Interface mutations in an antibody Fv directed at a Streptomyces DUF4333 protein

The site on this Streptomyces DUF4333 domain-containing protein posed a mixed chemical problem. Nonpolar side chains lay among threonines and acidic residues, so a binder had to cover hydrophobic surface without leaving buried polar groups unpaired. All structures and binding effects described here were predicted by computation, not measured at the bench.

Target: MPKSFSSLASWSLAAAAAAALLVGCSSEAKLAKDEVANSVAEKLAAQTGQPKPDVTCPEDLAGKVGTSLRCKLTATDGTSFGVTVKVTSVEGSTIHYDIKVDETAS

Starting Fv: VH: QVQLVQSGAEVKKPGASVKVSCKASGYFFTFFAMHWVRQAPGQGLEWMGRIRFQSGDTKYAPRLQDRVTMTRDTSTSTVYMELSSLRSEDTAVYYCARSGWTGIDYWGQGTTVTVSS VL: DVVMTQSPLSLPVTLGQPASISCKSSQSLVSDTGKNLLNWFQQRPGQSPRRLIYWASNRDSGVPDRFSGSGSGTDFTLKISRVEAEDVGVYYCMQDRHYPYTFGQGTRLEIK

Here is the predicted structure of the unmutated complex.
Amino acid sequence: MPKSFSSLASWSLAAAAAAALLVGCSSEAKLAKDEVANSVAEKLAAQTGQPKPDVTCPEDLAGKVGTSLRCKLTATDGTSFGVTVKVTSVEGSTIHYDIKVDETAS
Amino acid sequence: QVQLVQSGAEVKKPGASVKVSCKASGYFFTFFAMHWVRQAPGQGLEWMGRIRFQSGDTKYAPRLQDRVTMTRDTSTSTVYMELSSLRSEDTAVYYCARSGWTGIDYWGQGTTVTVSS
Amino acid sequence: DVVMTQSPLSLPVTLGQPASISCKSSQSLVSDTGKNLLNWFQQRPGQSPRRLIYWASNRDSGVPDRFSGSGSGTDFTLKISRVEAEDVGVYYCMQDRHYPYTFGQGTRLEIK
């Protein structure tokens, strides 16, 4: 049974996204950390109906299925939430990834 | 679609307490806090404190911390503010205001509390 | 407590003319992530406050583009490029960098 809308506290905030890979000097294509952060922020804004949150990511996201990255969402009051970004597929120059926000502050 | 609906006006005697409710709907509550802000007649705005919806953690303005209590009921998506030992200077409109990731961004309709002898 | 000082406190403006409101804080409002935690609210007569600007310069959804915010650190400005009749009300700056959160005294905008 899906979780009830009347109890939003039990909802997991998750989204799927896609972005174009950068072709770098190395043999692996990547999505720049600032682009990952912006994409995550845009998806969370759309999902929640709020302005883009402040998201930072520690490194670029490698265009390889199964790669996982921990970014940080910071609210105005200084509260932060972990955000997991995981690559699910790569099709040509397009990367697909899942976004999941931790339910409790870190 | 966000709604913050507050309880109705109250008239109280000095020394009494008042408890104002704020029922929230139309947004994710887990990540957000509810603030209470009051406005005395003809005056500016005074922040009273906030409660985080999920944890119940509170932070109160130091001027009021001995008299204010904020609580929430997750099953009804409702936040409460109780102010005790009322004085005439507590006469004000009391607003709940939700904060999202970018701060306070939506306000309830306000609840008038009148303290008179 | 962080003191928020607005000027002017009374602002009569001719319709269609610009308006400018200053807000100064007694402490820096820059967050650990570099955001200026300064907000502008509008309170029309008989209504609840409405957010106009967050993070000093970001216009909230549905706010007309004639409103703009600027500034950093301790000095902030709200501008209305062309005042309309519906802009009558009291404008408050508020800081949410330091507890307790504090508001400016308000600026009453009136059409003259």
């Amino acid at each position: 049974m899906p979780k009830s809308f009347s109890s939003l506290a039990s909802w997991s905030l998750a989204a799927a996204a896609a972005a174009a890979l950068l072709v770098g000097c190395s043999s692996e294509a990547k999505l720049a950390k600032d682009e990952v952060a912006n994409s995550v922020a845009e998806k969370l804004a759309a999902q929640t109906g709020q302005p883009k949150p402040d998201v930072t990511c520690p490194e670029d996201l490698a265009g390889k299925v199964g790669t996982s990255l921990r970014c940080k969402l910071t609210a105005t009051d200084g509260t932060s939430f972990g955000v997991t970004v995981k690559v699910t597929s790569v099709e040509g120059s397009t990367i697909h990834y899942d976004i999941k926000v931790d339910e409790t502050a870190s | 679609q966000v709604q913050l609906v507050q309880s109705g006006a109250e008239v109280k005697k000095p020394g009494a307490s008042v408890k104002v409710s704020c029922k929230a709907s139309g947004y994710f509550f887990t990540f957000f806090a509810m603030h209470w802000v009051r406005q005395a007649p003809g005056q500016g705005l005074e922040w009273m404190g906030r409660i985080r919806f999920q944890s119940g953690d509170t932070k109160y303005a130091p001027r009021l911390q001995d008299r204010v209590t904020m609580t929430r009921d997750t099953s009804t998506s409702t936040v409460y503010m109780e102010l005790s030992s009322l004085r005439s200077e507590d006469t004000a409109v009391y607003y709940c205001a939700r904060s999202g990731w970018t701060g306070i961004d939506y306000w309830g309709q306000g609840t008038t509390v009148t303290v008179s002898s | 407590d962080v003191v928020m000082t607005q000027s002017p406190l009374s602002l009569p403006v001719t319709l269609g003319q610009p308006a400018s409101i200053s807000c100064k804080s007694s402490q820096s409002l820059v967050s650990d992530t570099g955001k200026n935690l300064l907000n502008w609210f509008q309170q029309r007569p008989g209504q609840s406050p409405r957010r106009l600007i967050y993070w000093a310069s970001n216009r909230d959804s549905g706010v007309p583009d004639r409103f703009s915010g600027s500034g950093s650190g301790t000095d902030f400005t709200l501008k209305i490029s062309r005042v309309e009749a519906e802009d009558v009300g009291v404008y408050y700056c508020m800081q949410d960098r330091h507890y307790p959160y504090t508001f400016g005294q308000g600026t009453r905008l009136e059409i003259k």

Numbering is sequential along each chain. Antibody residues are marked heavy or light, and all others belong to the target. Initially, heavy CDR-H1 and CDR-H3 covered the nonpolar residues around target Leu13, while CDR-H2 met Asp77 and light CDR-L1 met Asp54. Each design was built on and compared with the best so far, called the incumbent.

1. Heavy Phe31→Ile, heavy Trp101→Met and light Thr33→Asn were combined. The phenylalanine, in CDR-H1, had touched target Leu13, Phe81 and Val101. The tryptophan, in CDR-H3, had lain against Leu13, Leu44, Thr48, Pro53 and Leu73, and the threonine, in CDR-L1, had hydrogen-bonded to Asp54. The combination was predicted to be damaging. No reliable binding geometry emerged, so lost aromatic packing was only a possible cause.

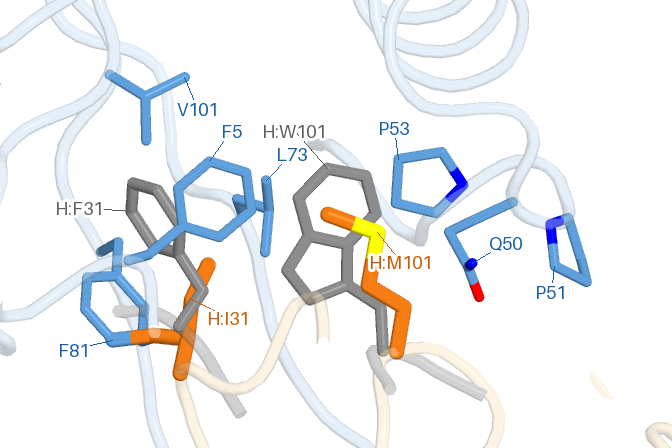
Heavy Trp101→Met and Phe31→Ile, with old side chains in gray, new ones in orange, and target residues including Pro53, Leu73 and Phe81 in blue. These views use one predicted model apiece and draw its polar contacts as dashes; a bond that most other predictions lack is treated as absent in the text.

2. Heavy Phe32→Tyr changed a CDR-H1 ring resting on target Gln50, and heavy Thr102→Val changed a CDR-H3 residue that grazed Pro51, Lys52 and Thr76. Predicted to be advantageous, this design became the incumbent. The tyrosine added a hydrogen bond to Gln50, the valine settled against Pro51, and heavy Thr30 gained contact with Glu103. The new hydroxyl, the nonpolar match to proline, or both may have helped.

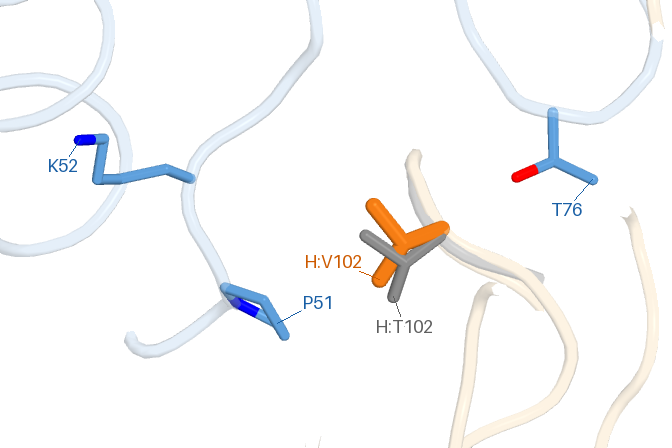
Heavy Thr102→Val beside target Pro51, Lys52 and Thr76.

3. This design carried heavy Thr30→Ile, heavy Trp101→Phe and the reversion heavy Val102→Thr. The old residues had touched target Glu103, the nonpolar patch around Pro53, and Pro51, respectively. The predicted effect was damaging. The isoleucine only brushed Phe81 and Glu103, and the phenylalanine missed Leu13 and Leu44, although the threonine still met Pro51. Reduced packing was a plausible cause.

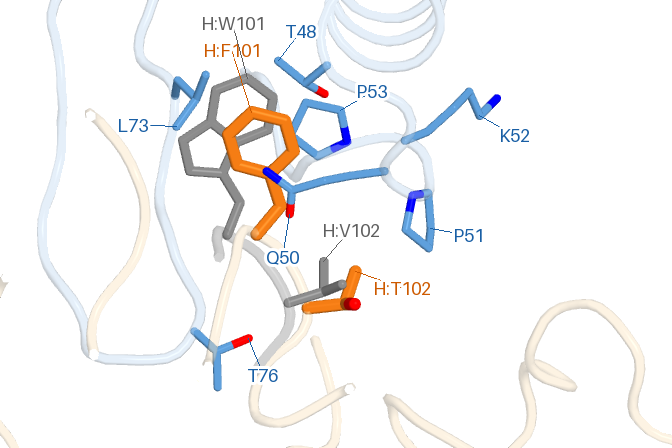
Heavy Trp101→Phe and Val102→Thr near target Pro51, Pro53 and Leu73.

4. Light Thr33→Lys replaced a hydrogen-bond partner of target Asp54, and light Tyr54→Trp enlarged a framework ring lying on Pro51. Together they were predicted to be damaging. The lysine formed a salt bridge with Asp54 and touched Thr74, while the tryptophan stayed on Pro51. These contacts did not explain the decline.

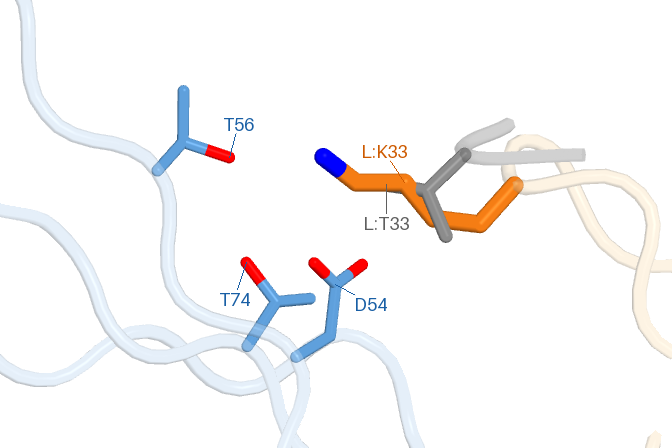
Light Thr33→Lys with target Asp54, Thr56 and Thr74.

5. Heavy Trp101→Leu was made alone. The tryptophan had spanned target Leu13, Leu44, Thr48, Gln50, Pro53 and Leu73, with its backbone hydrogen-bonded to Gln50 and Thr76. The mutation was predicted to be damaging. Leucine retained only the packing against Gln50 and Pro53, and gains elsewhere, including a salt bridge from light Lys35 to target Asp54, did not compensate. The broad indole probably both filled the patch and held the loop in position for hydrogen bonding.

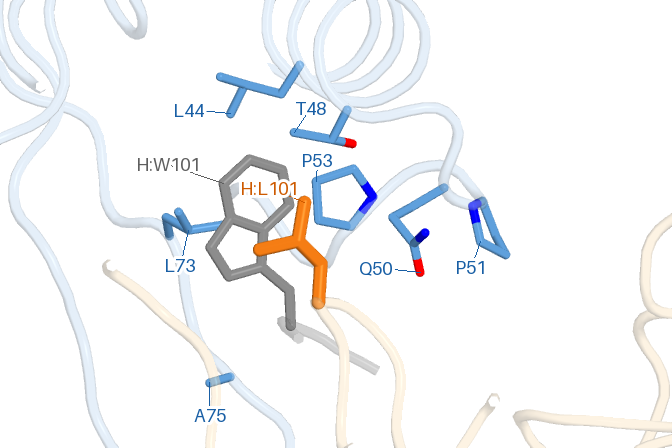
Heavy Trp101→Leu among target Leu44, Gln50, Pro53 and Leu73.

6. Heavy Phe31→Leu, heavy Phe53→Ile and heavy Trp101→Val exchanged rings for aliphatic groups. The first and last had covered the nonpolar surface around target Leu13, whereas heavy Phe53, in CDR-H2, had no consistent partner. This set was predicted to be severely damaging, and the Fv could not be placed with confidence. Shrinking the contacting rings together may have removed too much hydrophobic surface.

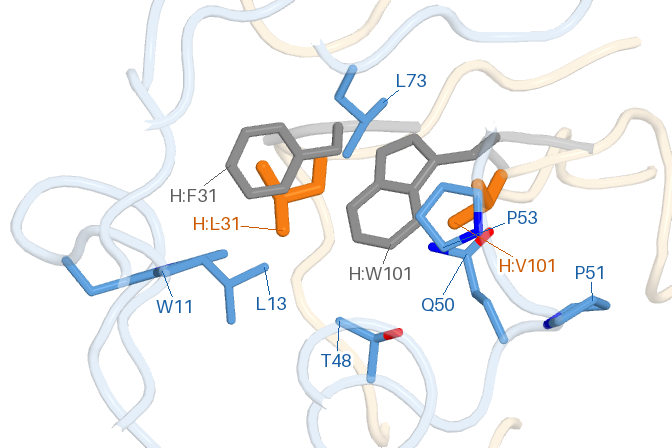
Heavy Trp101→Val and Phe31→Leu, overlaid on the incumbent's pose, with target Trp11, Leu13, Pro53 and Leu73.

7. Light Lys35→His altered a CDR-L1 residue in marginal contact with target Asp54. It was predicted to be tolerated, with essentially no change, and was not carried forward. The histidine hydrogen-bonded to Asp54, a gain perhaps offset by the loss of positive charge near that carboxylate.

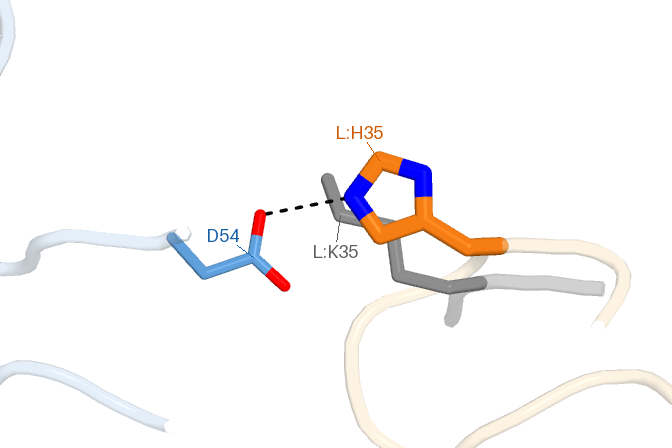
Light Lys35→His next to target Asp54.

8. Heavy Phe28→Tyr, heavy Trp101→Asn and heavy Asp105→Ser came together. The CDR-H1 phenylalanine had rested on target Trp11 and Leu13, the tryptophan had covered the Pro53 patch, and the CDR-H3 aspartate had skimmed Gln50. A strongly damaging effect was predicted, with no dependable model of the complex. A small polar asparagine would be expected to suit that patch poorly, but its share was not isolated.

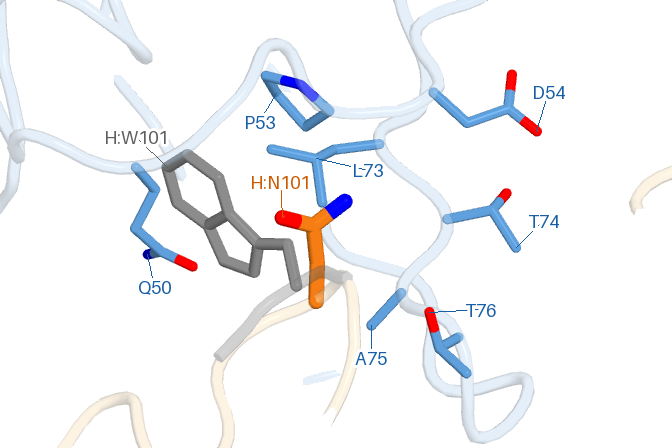
Heavy Trp101→Asn, superimposed on the incumbent's pose, with target Gln50, Pro53, Leu73 and Thr76.

9. Heavy Arg52→Ile replaced a CDR-H2 side chain that formed a salt bridge with target Asp77 and a hydrogen bond with Thr79. This was predicted to be damaging. Isoleucine scarcely reached Asp77, and heavy Thr30 lost contact with Glu103. This polar part of the target apparently favored a long, charged hydrogen-bond donor.

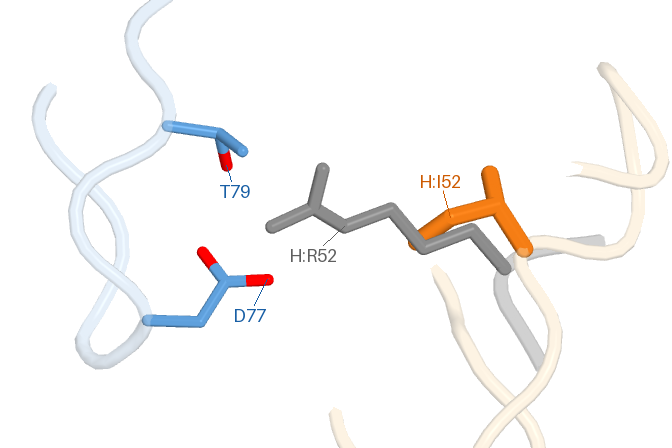
Heavy Arg52→Ile with target Asp77 and Thr79.

10. Heavy Trp101→Phe, on the target's Pro53 patch, was paired with light Thr33→Asn, at the hydrogen bond to Asp54. The pair was predicted to be damaging. Asparagine kept that bond, and phenylalanine kept the backbone bonds and most of the packing, while heavy Phe31 gained contact with Asp102. As in design 3, however, the smaller ring fell short of Leu13, which may have contributed.

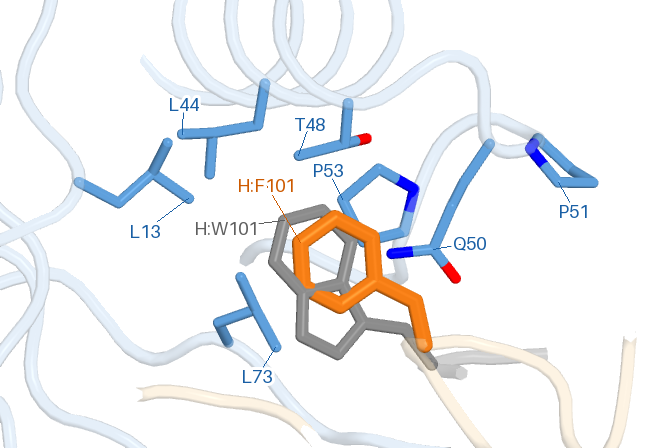
Heavy Trp101→Phe amid target Leu13, Leu44, Pro53 and Leu73.

11. Heavy Arg52→Tyr changed the partner of target Asp77 and Thr79, and heavy Phe53→Asp changed its neighbor, which had no stable contact. The design was damaging in the prediction. Tyrosine leaned on Thr79 without arginine's polar bonds, the aspartate found no partner, and heavy Thr30 left Glu103. Although light Lys35 gained a salt bridge to Asp54, losing the one to Asp77 probably mattered more, consistent with design 9.

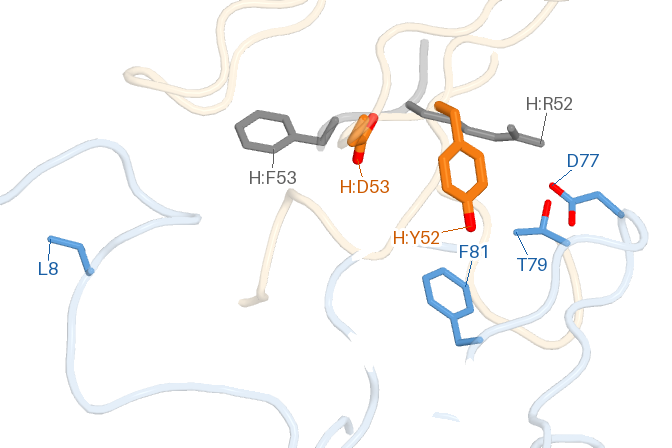
Heavy Arg52→Tyr and Phe53→Asp near target Asp77, Thr79 and Phe81.

12. Heavy Phe31→Val replaced the ring on target Leu13, Phe81 and Val101, and light Thr33→Lys replaced the threonine bonded to Asp54. These mutations were predicted to be damaging. Valine reached only Phe81. The lysine touched Thr74 but this time lay near target Lys72, without bridging to Asp54. Lost packing and charge repulsion were both plausible causes.

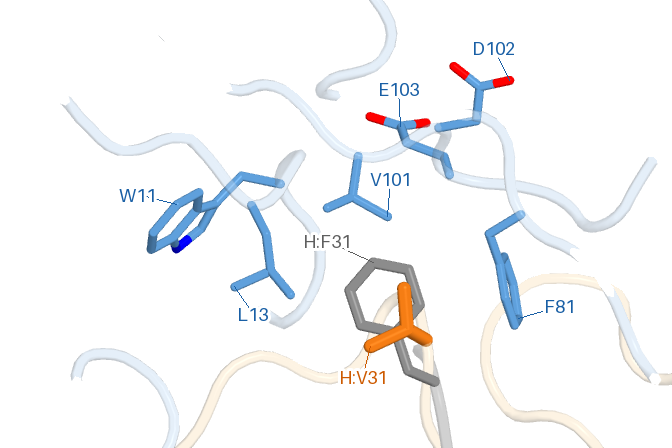
Heavy Phe31→Val with target Leu13, Phe81 and Val101.

13. Light Thr33→Arg was the sole mutation, again at the hydrogen bond to target Asp54. It was predicted to be advantageous and entered the incumbent. Arginine formed a salt bridge with Asp54 and lay against Thr74, although light Asp96 drew back from Thr76. Charge pairing probably helped. Lysine had made similar contacts in design 4 but was never tested alone, so a specific need for arginine was not established.

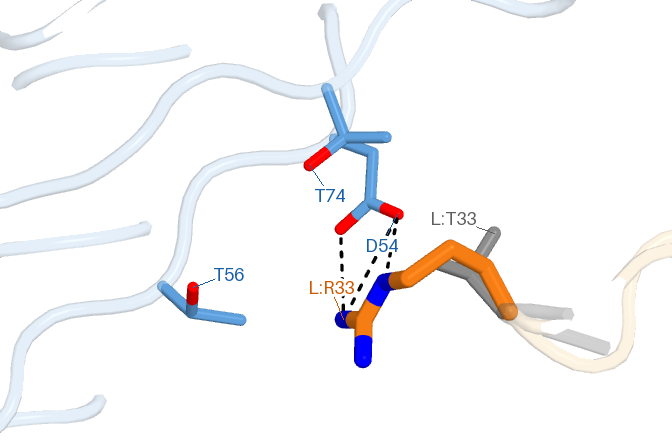
Light Thr33→Arg beside target Asp54, Thr56 and Thr74.

14. Light Asp96→Lys reversed the charge of a CDR-L3 residue in faint contact with target Thr76. The reversal was predicted to be severely damaging. Lysine packed against Thr76 and light Arg33 added contact with Asp54, so the interface contacts did not account for the loss. Disturbed charge interactions within the Fv were one possibility.

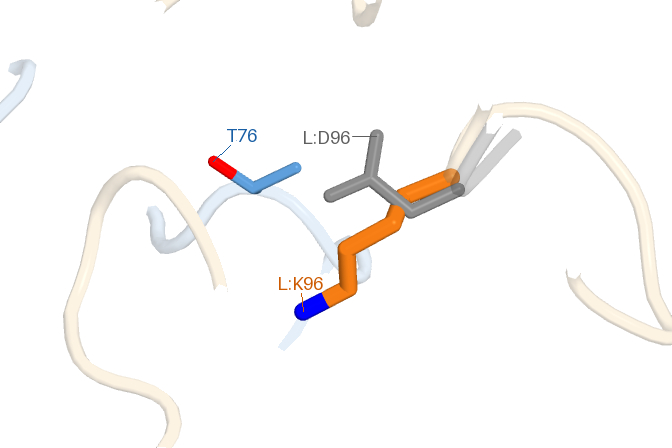
Light Asp96→Lys next to target Thr76.

15. Heavy Phe28→Ser, heavy Phe31→Tyr and light Leu37→His were combined. The first residue had touched target Trp11, the second Leu13, Phe81 and Val101, and the third, in CDR-L1, Thr76. The set was predicted to be advantageous, and all three were retained. Tyrosine preserved the ring contacts, extended to Asp102 and Glu103, and hydrogen-bonded to the backbone of Val101 and Asp102. Serine only grazed Ala9 and Trp11, and histidine remained on Thr76. Among other shifts, heavy Arg50 gained a salt bridge to Asp77, while light Trp55 lost its hydrogen bond to Thr76. The tyrosine hydroxyl was a plausible contributor, but no mutation was isolated.

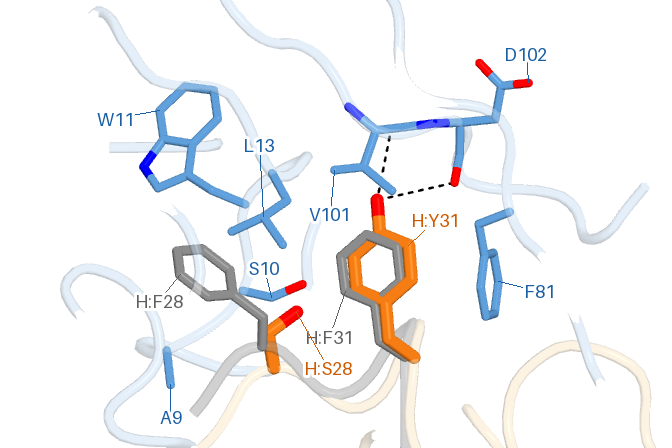
Heavy Phe31→Tyr and Phe28→Ser with target Trp11, Leu13, Phe81, Val101 and Asp102.

16. Heavy Ala33→Phe enlarged a CDR-H1 residue with no persistent contact, and light Tyr101→His altered a CDR-L3 ring that brushed target Thr76 and Asp77. With the pair predicted to be damaging, the incumbent stood. Phenylalanine pressed against Asp77, histidine made no lasting contact, and heavy Arg52 lost its interactions with Asp77 and Thr79. The added ring may have crowded out that arginine.

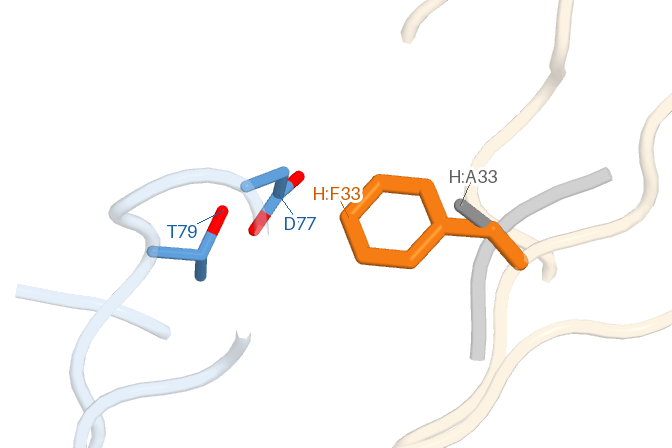
Heavy Ala33→Phe near target Asp77 and Thr79.

Design 15 was the best overall, carrying heavy Phe28→Ser, Phe31→Tyr, Phe32→Tyr and Thr102→Val, with light Thr33→Arg and Leu37→His. It was predicted to be far better than the starting Fv, although confidence in its modelled interface was moderate.

Final Fv: VH: QVQLVQSGAEVKKPGASVKVSCKASGYSFTYYAMHWVRQAPGQGLEWMGRIRFQSGDTKYAPRLQDRVTMTRDTSTSTVYMELSSLRSEDTAVYYCARSGWVGIDYWGQGTTVTVSS VL: DVVMTQSPLSLPVTLGQPASISCKSSQSLVSDRGKNHLNWFQQRPGQSPRRLIYWASNRDSGVPDRFSGSGSGTDFTLKISRVEAEDVGVYYCMQDRHYPYTFGQGTRLEIK

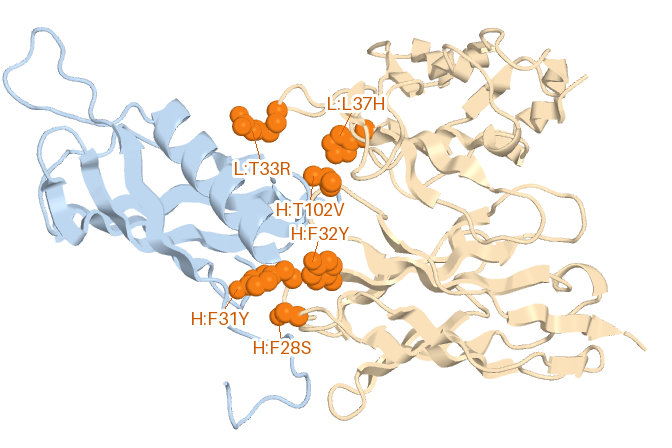
The whole final complex, with the target in pale blue, the Fv in pale orange and side chains that differ from the start as orange spheres.

The predictions favored an aromatic core bordered by polar partners. Heavy Trp101 covered target Leu13, Pro53 and Leu73, while its backbone and that of heavy Gly103 hydrogen-bonded to Thr76. Improved designs had tyrosines at heavy 31 and 32, combining packing with hydrogen bonds to the target's Val101–Asp102 backbone and Gln50, respectively, and a nonpolar valine at heavy 102 against Pro51, though none was tested alone. Arginine was favored at heavy 52, joining heavy Arg50 at target Asp77, and at light 33, opposite Asp54.

The predictions disfavored smaller residues at heavy 101, uncharged replacements at heavy 52 and lysine at light 96. On evidence from combined mutations only, they also argued against aliphatic residues at heavy 31 and a bulky ring at heavy 33.